The starting design is a 63-residue minibinder that rests two helices against a bacterial D-ribose pyranase.

Starting binder: GPRPPKSPAEREAARLAMQRKYAALKAELEALSARGPSATPEDYEEILRKLRQLDDDYDYEMQ

Target: MTETGILNRDIAAELARMGHTDRLLIADAGLAIPDSTRVIDLSLAENVPTAVDVLKELLKHFSVEGIILSQATLDVSPSREREFKACFPPELPCQVVGHPYFRDELTRQVKFAIRTGDFTANSNIILISAGGPRWYCEKS

From the binder's first helix, Arg15, Gln19 and Tyr22 meet the target's Asp75, Val76 and Ala121, while Leu29 and Ser33 reach its Glu46. The second helix lays nonpolar side chains on the target's loops around Ala29, Phe119 and Ala121, then presents three aspartates to its Arg103. All structures and outcomes here are computational predictions, and none comes from an assay.

What does Ile47Leu do in the binder's second helix? It is expected to reduce affinity. Ile47 packs against the target's Phe119, whereas the leucine variant cannot be placed on the target with confidence. The two side chains differ only in branching, so shape may matter here. The starting design remains the running best.

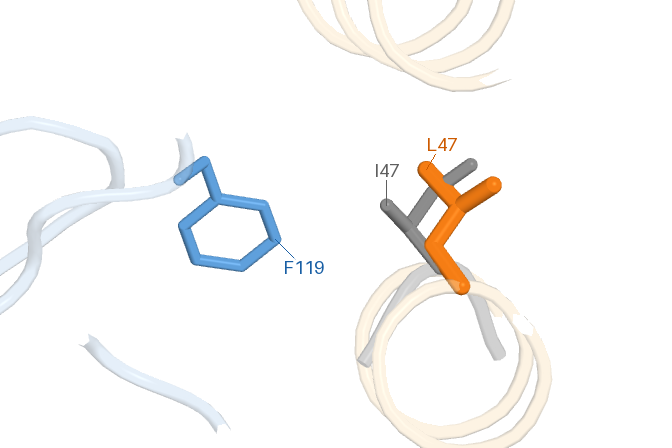
Ile47Leu beside the target's Phe119, with the old side chain gray, the new one orange and target residues blue. Dashes in these pictures mark polar contacts in a single prediction; some don't hold up in repeat predictions, and the text doesn't count them.

How does the reverse exchange, Leu29Ile, fare in the first helix? It is predicted to be neutral. Both side chains lie against the target's Glu46 and Phe119, suggesting that either shape supplies the nonpolar surface needed. Leu29 stays.

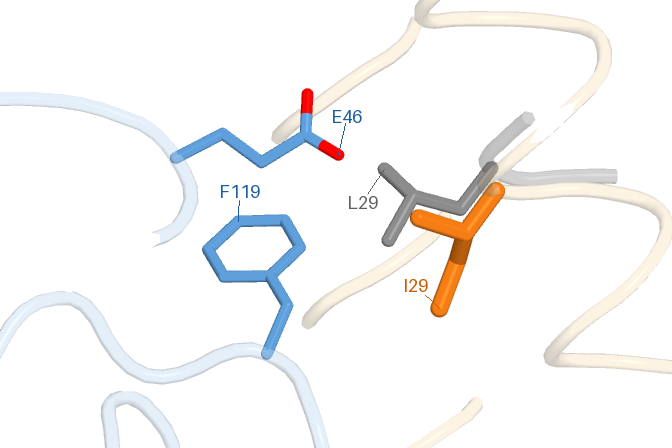
Leu29Ile with the target's Glu46 and Phe119.

What if Glu30Arg in the first helix accompanies Asp55Tyr in the second? The pair is predicted to be highly damaging and is discarded. Glu30 has no steady target contact, but Asp55 hydrogen-bonds to the target's His99 and forms a salt bridge with its Arg103. Tyrosine removes that charge and adds bulk, which may explain why no reliable pose emerges, although Arg30 could contribute.

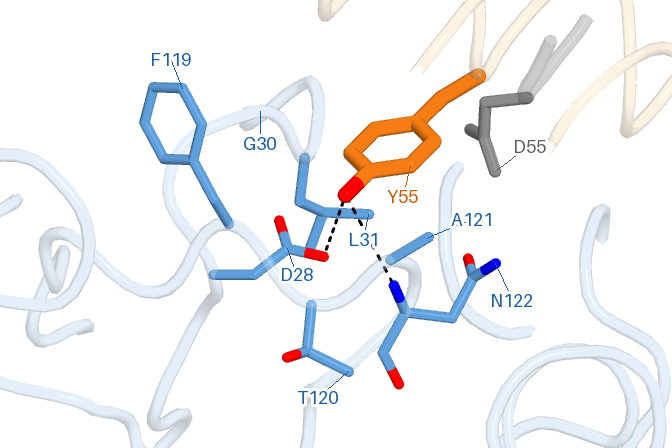
Asp55Tyr near the target's Gly30, Leu31, Ala121 and Asn122.

What follows from two first-helix mutations, Tyr22His and Ser33Asn? Together they are expected to enhance affinity. His22 keeps the tyrosine's packing on the target's Val76 and Ala121, while Asn33 only grazes the Glu46 that serine hydrogen-bonds to. Elsewhere, the binder's Asp55 gains a hydrogen bond to the target's Asn122, and Asp56 loses its salt bridge to Arg103. The smaller ring may let the binder settle differently, but neither mutation can take sole credit. Both enter the running best.

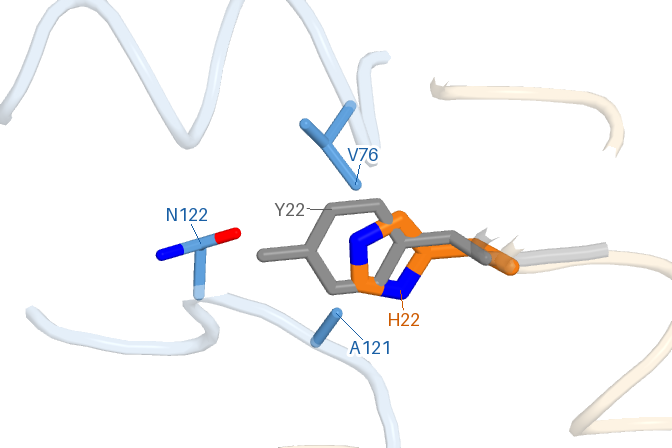
Tyr22His with the target's Val76, Ala121 and Asn122.

How do Leu29Phe and Asn33Asp, one helical turn apart, affect that design? The predicted effect is strongly negative, and neither is kept. Leu29 packs on the target's Glu46 and Phe119, with Asn33 just touching Glu46, but the variant has no dependable placement. A large ring could crowd this patch, or the new carboxylate could repel Glu46.

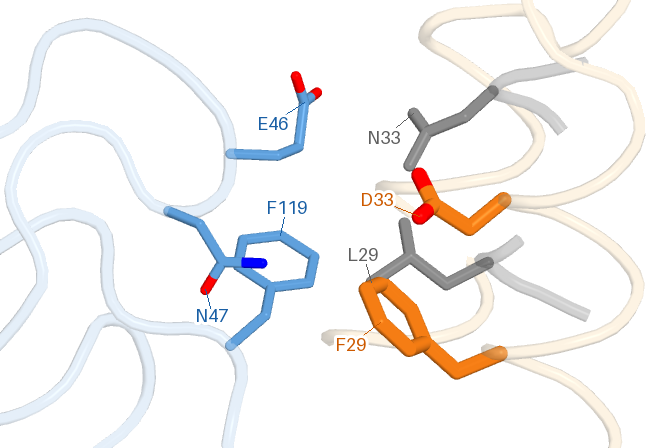
Leu29Phe and Asn33Asp near the target's Glu46, Asn47 and Phe119.

What comes of combining Asp55Tyr with Tyr58Met in the second helix? This design is predicted to be severely deleterious and is set aside. Asp55 links the target's His99, Arg103 and Asn122, while Tyr58 packs on its Ala72, Asp75 and His99 and hydrogen-bonds to Asp75. The mutations remove both a charge and a ring with its hydroxyl, and either loss might account for the uncertain pose.

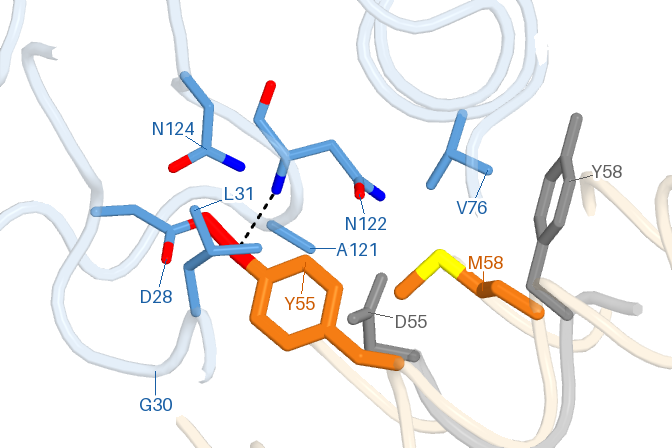
Asp55Tyr and Tyr58Met among the target's Gly30, Leu31, Val76, Ala121 and Asn122.

What about Asp55Glu alone? It is expected to reduce affinity sharply. Glutamate retains the negative charge, yet the model no longer finds a convincing complex. One extra methylene probably carries the carboxylate beyond the spot where aspartate engages the target's His99, Arg103 and Asn122 together. Length seems to matter as well as charge, and Asp55 stays.

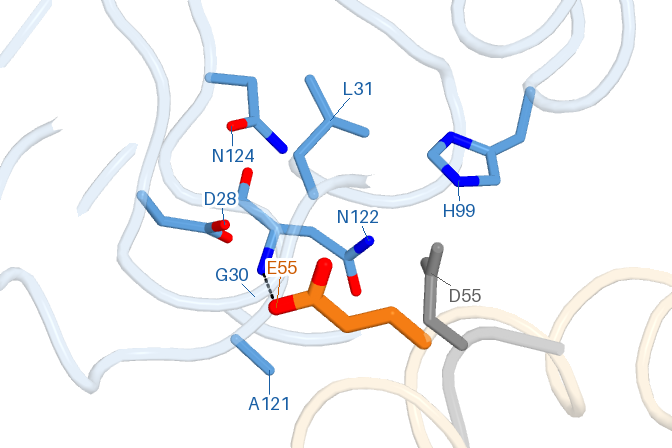
Asp55Glu near the target's Asp28, His99, Ala121 and Asn122.

How does Asp55Glu fare when joined by Tyr58Gln? The predicted effect is again strongly negative, leaving the running best unchanged. Glutamine can hydrogen-bond but lacks the broad ring that tyrosine lays against the target's Ala72, Asp75 and His99. Since Asp55Glu alone already leaves the pose unresolved, this design says little about position 58.

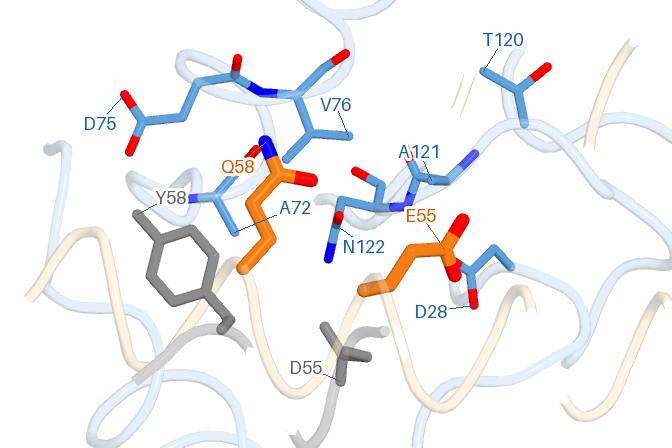
Asp55Glu and Tyr58Gln laid onto the earlier design's pose, with the target's Ala72, Asp75, Val76 and Asn122.

What happens with Ser7Thr, in the N-terminal loop, plus Ile47Gln in the second helix? The combination is predicted to be beneficial and becomes the running best. Neither residue at position 7 steadily contacts the target, and Gln47 merely brushes the Phe119 that isoleucine packs on. However, the binder's His22 gains packing on the target's Thr120 and a hydrogen bond to its Ala121 backbone, and Leu51 reaches its Ala29, while Asp59 leaves Pro100. A small repositioning may be responsible, though the contacts do not reveal which mutation drives it or why glutamine fares differently from leucine.

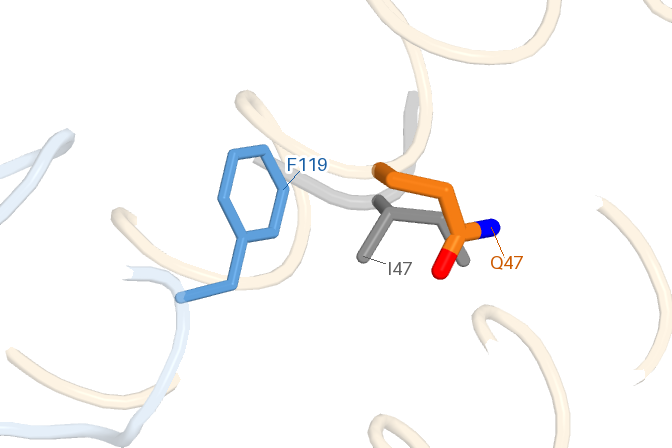
Ile47Gln beside the target's Phe119.

What is the effect of Leu54Phe, further along the second helix? It is expected to enhance affinity. Leucine hardly reaches the target's Ala121, whereas phenylalanine packs on both Ala121 and Val76, plausibly filling spare room between these nonpolar residues. The binder's Gln19 and His22 stop packing on Val76, but His22 gains a hydrogen bond to its backbone. Phe54 is carried forward.

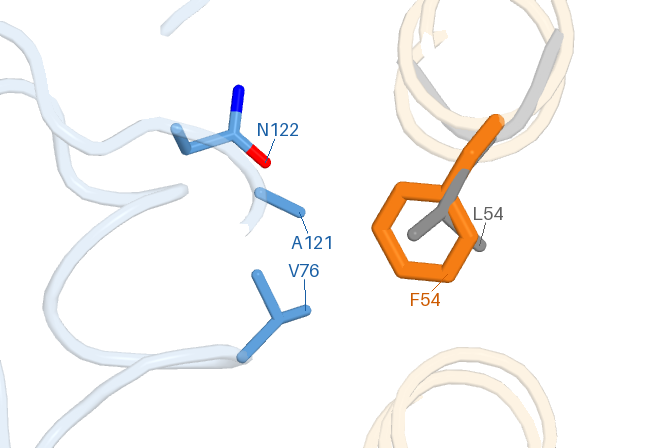
Leu54Phe with the target's Val76, Ala121 and Asn122.

What results from placing a glutamate in each helix, through Asn33Glu and Asp59Glu? The pair is predicted to be very damaging and is dropped. In the running best, Asn33 now hydrogen-bonds to the target's Glu46, and Asp59 pairs with its Arg103. The variant yields no trustworthy pose, perhaps because Glu33 faces a like charge or because Glu59 is too long for the existing salt bridge.

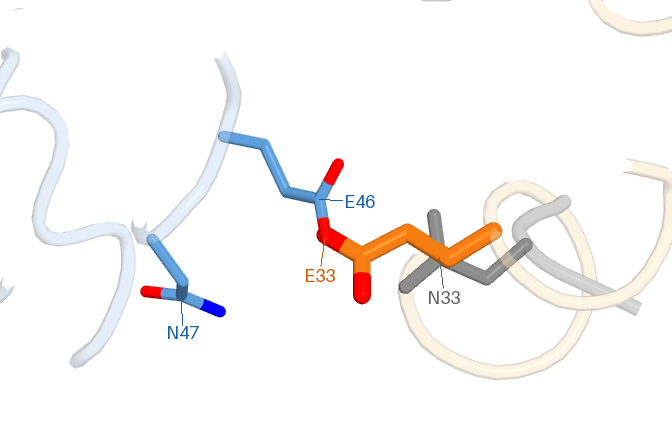
Asn33Glu laid onto the earlier design's pose, near the target's Glu46 and Asn47.

How does the first helix respond to His22Arg with Asn33Ser? The predicted effect is negative. Ser33 preserves the hydrogen bond to the target's Glu46. Arg22 still bonds to the target's Val76 backbone and packs on Ala121, but it reaches Ser77 and gives up histidine's contact with Thr120 and hydrogen bond to Ala121. A compact ring may bridge the two backbone sites better than a long, flexible chain. Neither mutation is retained.

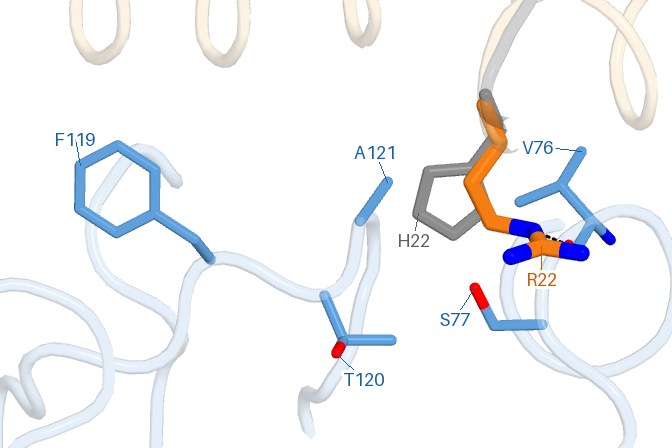
His22Arg with the target's Val76, Ser77, Thr120 and Ala121.

What do Asp55Arg and Asp56Glu do side by side in the second helix? They are predicted to be highly deleterious. Both aspartates form salt bridges with the target's Arg103 in the running best, while the variant cannot be positioned reliably. Arg55 brings bulk and positive charge toward another arginine, a likely cause, although Glu56 is not tested separately. Both aspartates remain.

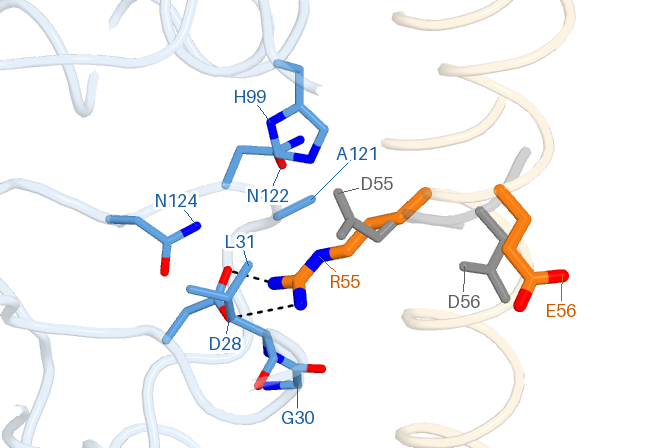
Asp55Arg and Asp56Glu near the target's Asp28, Leu31, His99 and Asn122.

What of Tyr44Trp and Leu51Thr, also in the second helix? They are expected to reduce affinity greatly and are not adopted. Tyr44 rests on the target's Glu46, and Leu51 spans its Ala29, Phe119 and Ala121. No credible pose is found for the variant. The shorter, more polar threonine may leave that nonpolar patch underfilled, or tryptophan may be too bulky.

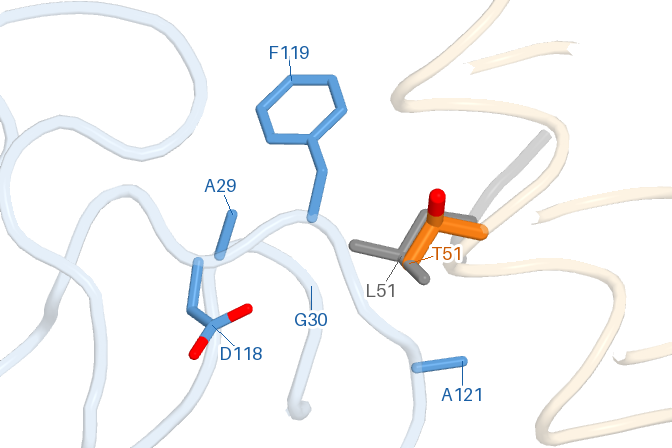
Leu51Thr with the target's Ala29, Gly30, Phe119 and Ala121.

How do Met18Phe in the first helix and Leu48Met in the second perform together? The predicted effect is strongly negative, so both are rejected. Position 18 still only skims the target's Val76, and position 48 still packs on its Ala29 and Phe119. The binder's His22 trades its hydrogen bond to Val76 for packing, and Asn33 adds packing on Glu46. Such modest shifts do not explain so large an effect.

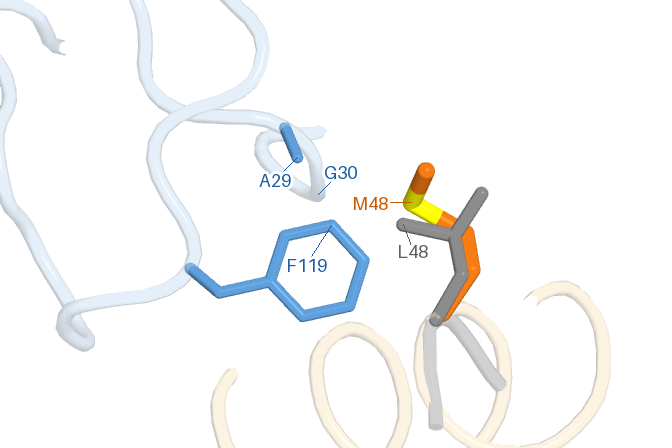
Leu48Met with the target's Ala29, Gly30 and Phe119.

What does Asn33Ser do by itself? It is predicted to be tolerated, with essentially no change, and Asn33 stays. Serine makes only faint contact with the target's Glu46, so asparagine's hydrogen bond there appears dispensable. This also points to Arg22 as the likelier liability in the earlier His22Arg and Asn33Ser pair.

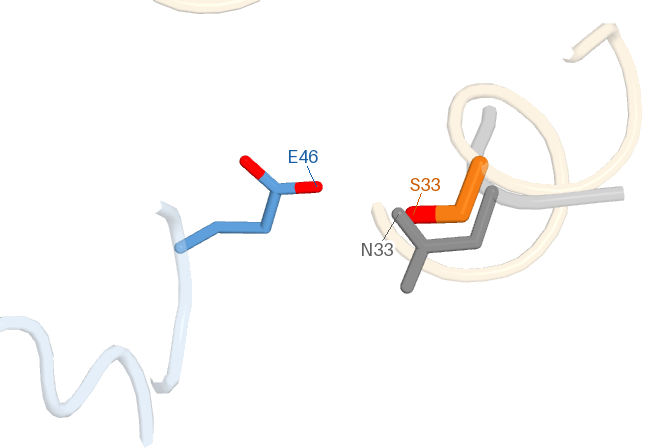
Asn33Ser beside the target's Glu46.

The best design overall carries Ser7Thr, Tyr22His, Ser33Asn, Ile47Gln and Leu54Phe. Its interface is modelled with confidence, and its predicted binding is far better than that of the starting design.

Final binder: GPRPPKTPAEREAARLAMQRKHAALKAELEALNARGPSATPEDYEEQLRKLRQFDDDYDYEMQ

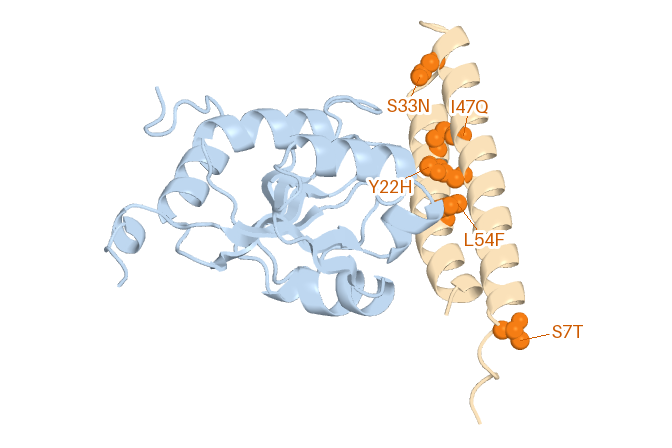
The final complex, with the target pale blue, the binder pale orange and side chains that differ from the start shown as orange spheres.

For this target, the predictions favor a short acidic side chain at binder position 55, where aspartate meets the target's His99, Arg103 and Asn122, supported by Asp56 and Asp59. They favor phenylalanine at 54 against the target's Val76 and Ala121, and histidine at 22 to hydrogen-bond to the backbone of those same residues. The best design also keeps Tyr58 against the target's Ala72, Asp75 and His99, and leucines at 48 and 51 on its Ala29 and Phe119, though these are only varied alongside other mutations. Near the target's Glu46, position 29 accepts leucine or isoleucine, and 33 accepts a small, uncharged polar residue. Glutamine at 47 is favored, at least together with Thr7.

The predictions argue most clearly against lengthening Asp55, and also against leucine at 47 and probably arginine at 22. On the weaker evidence of paired mutations, they discourage an acidic residue at 33 and a smaller, polar one at 51.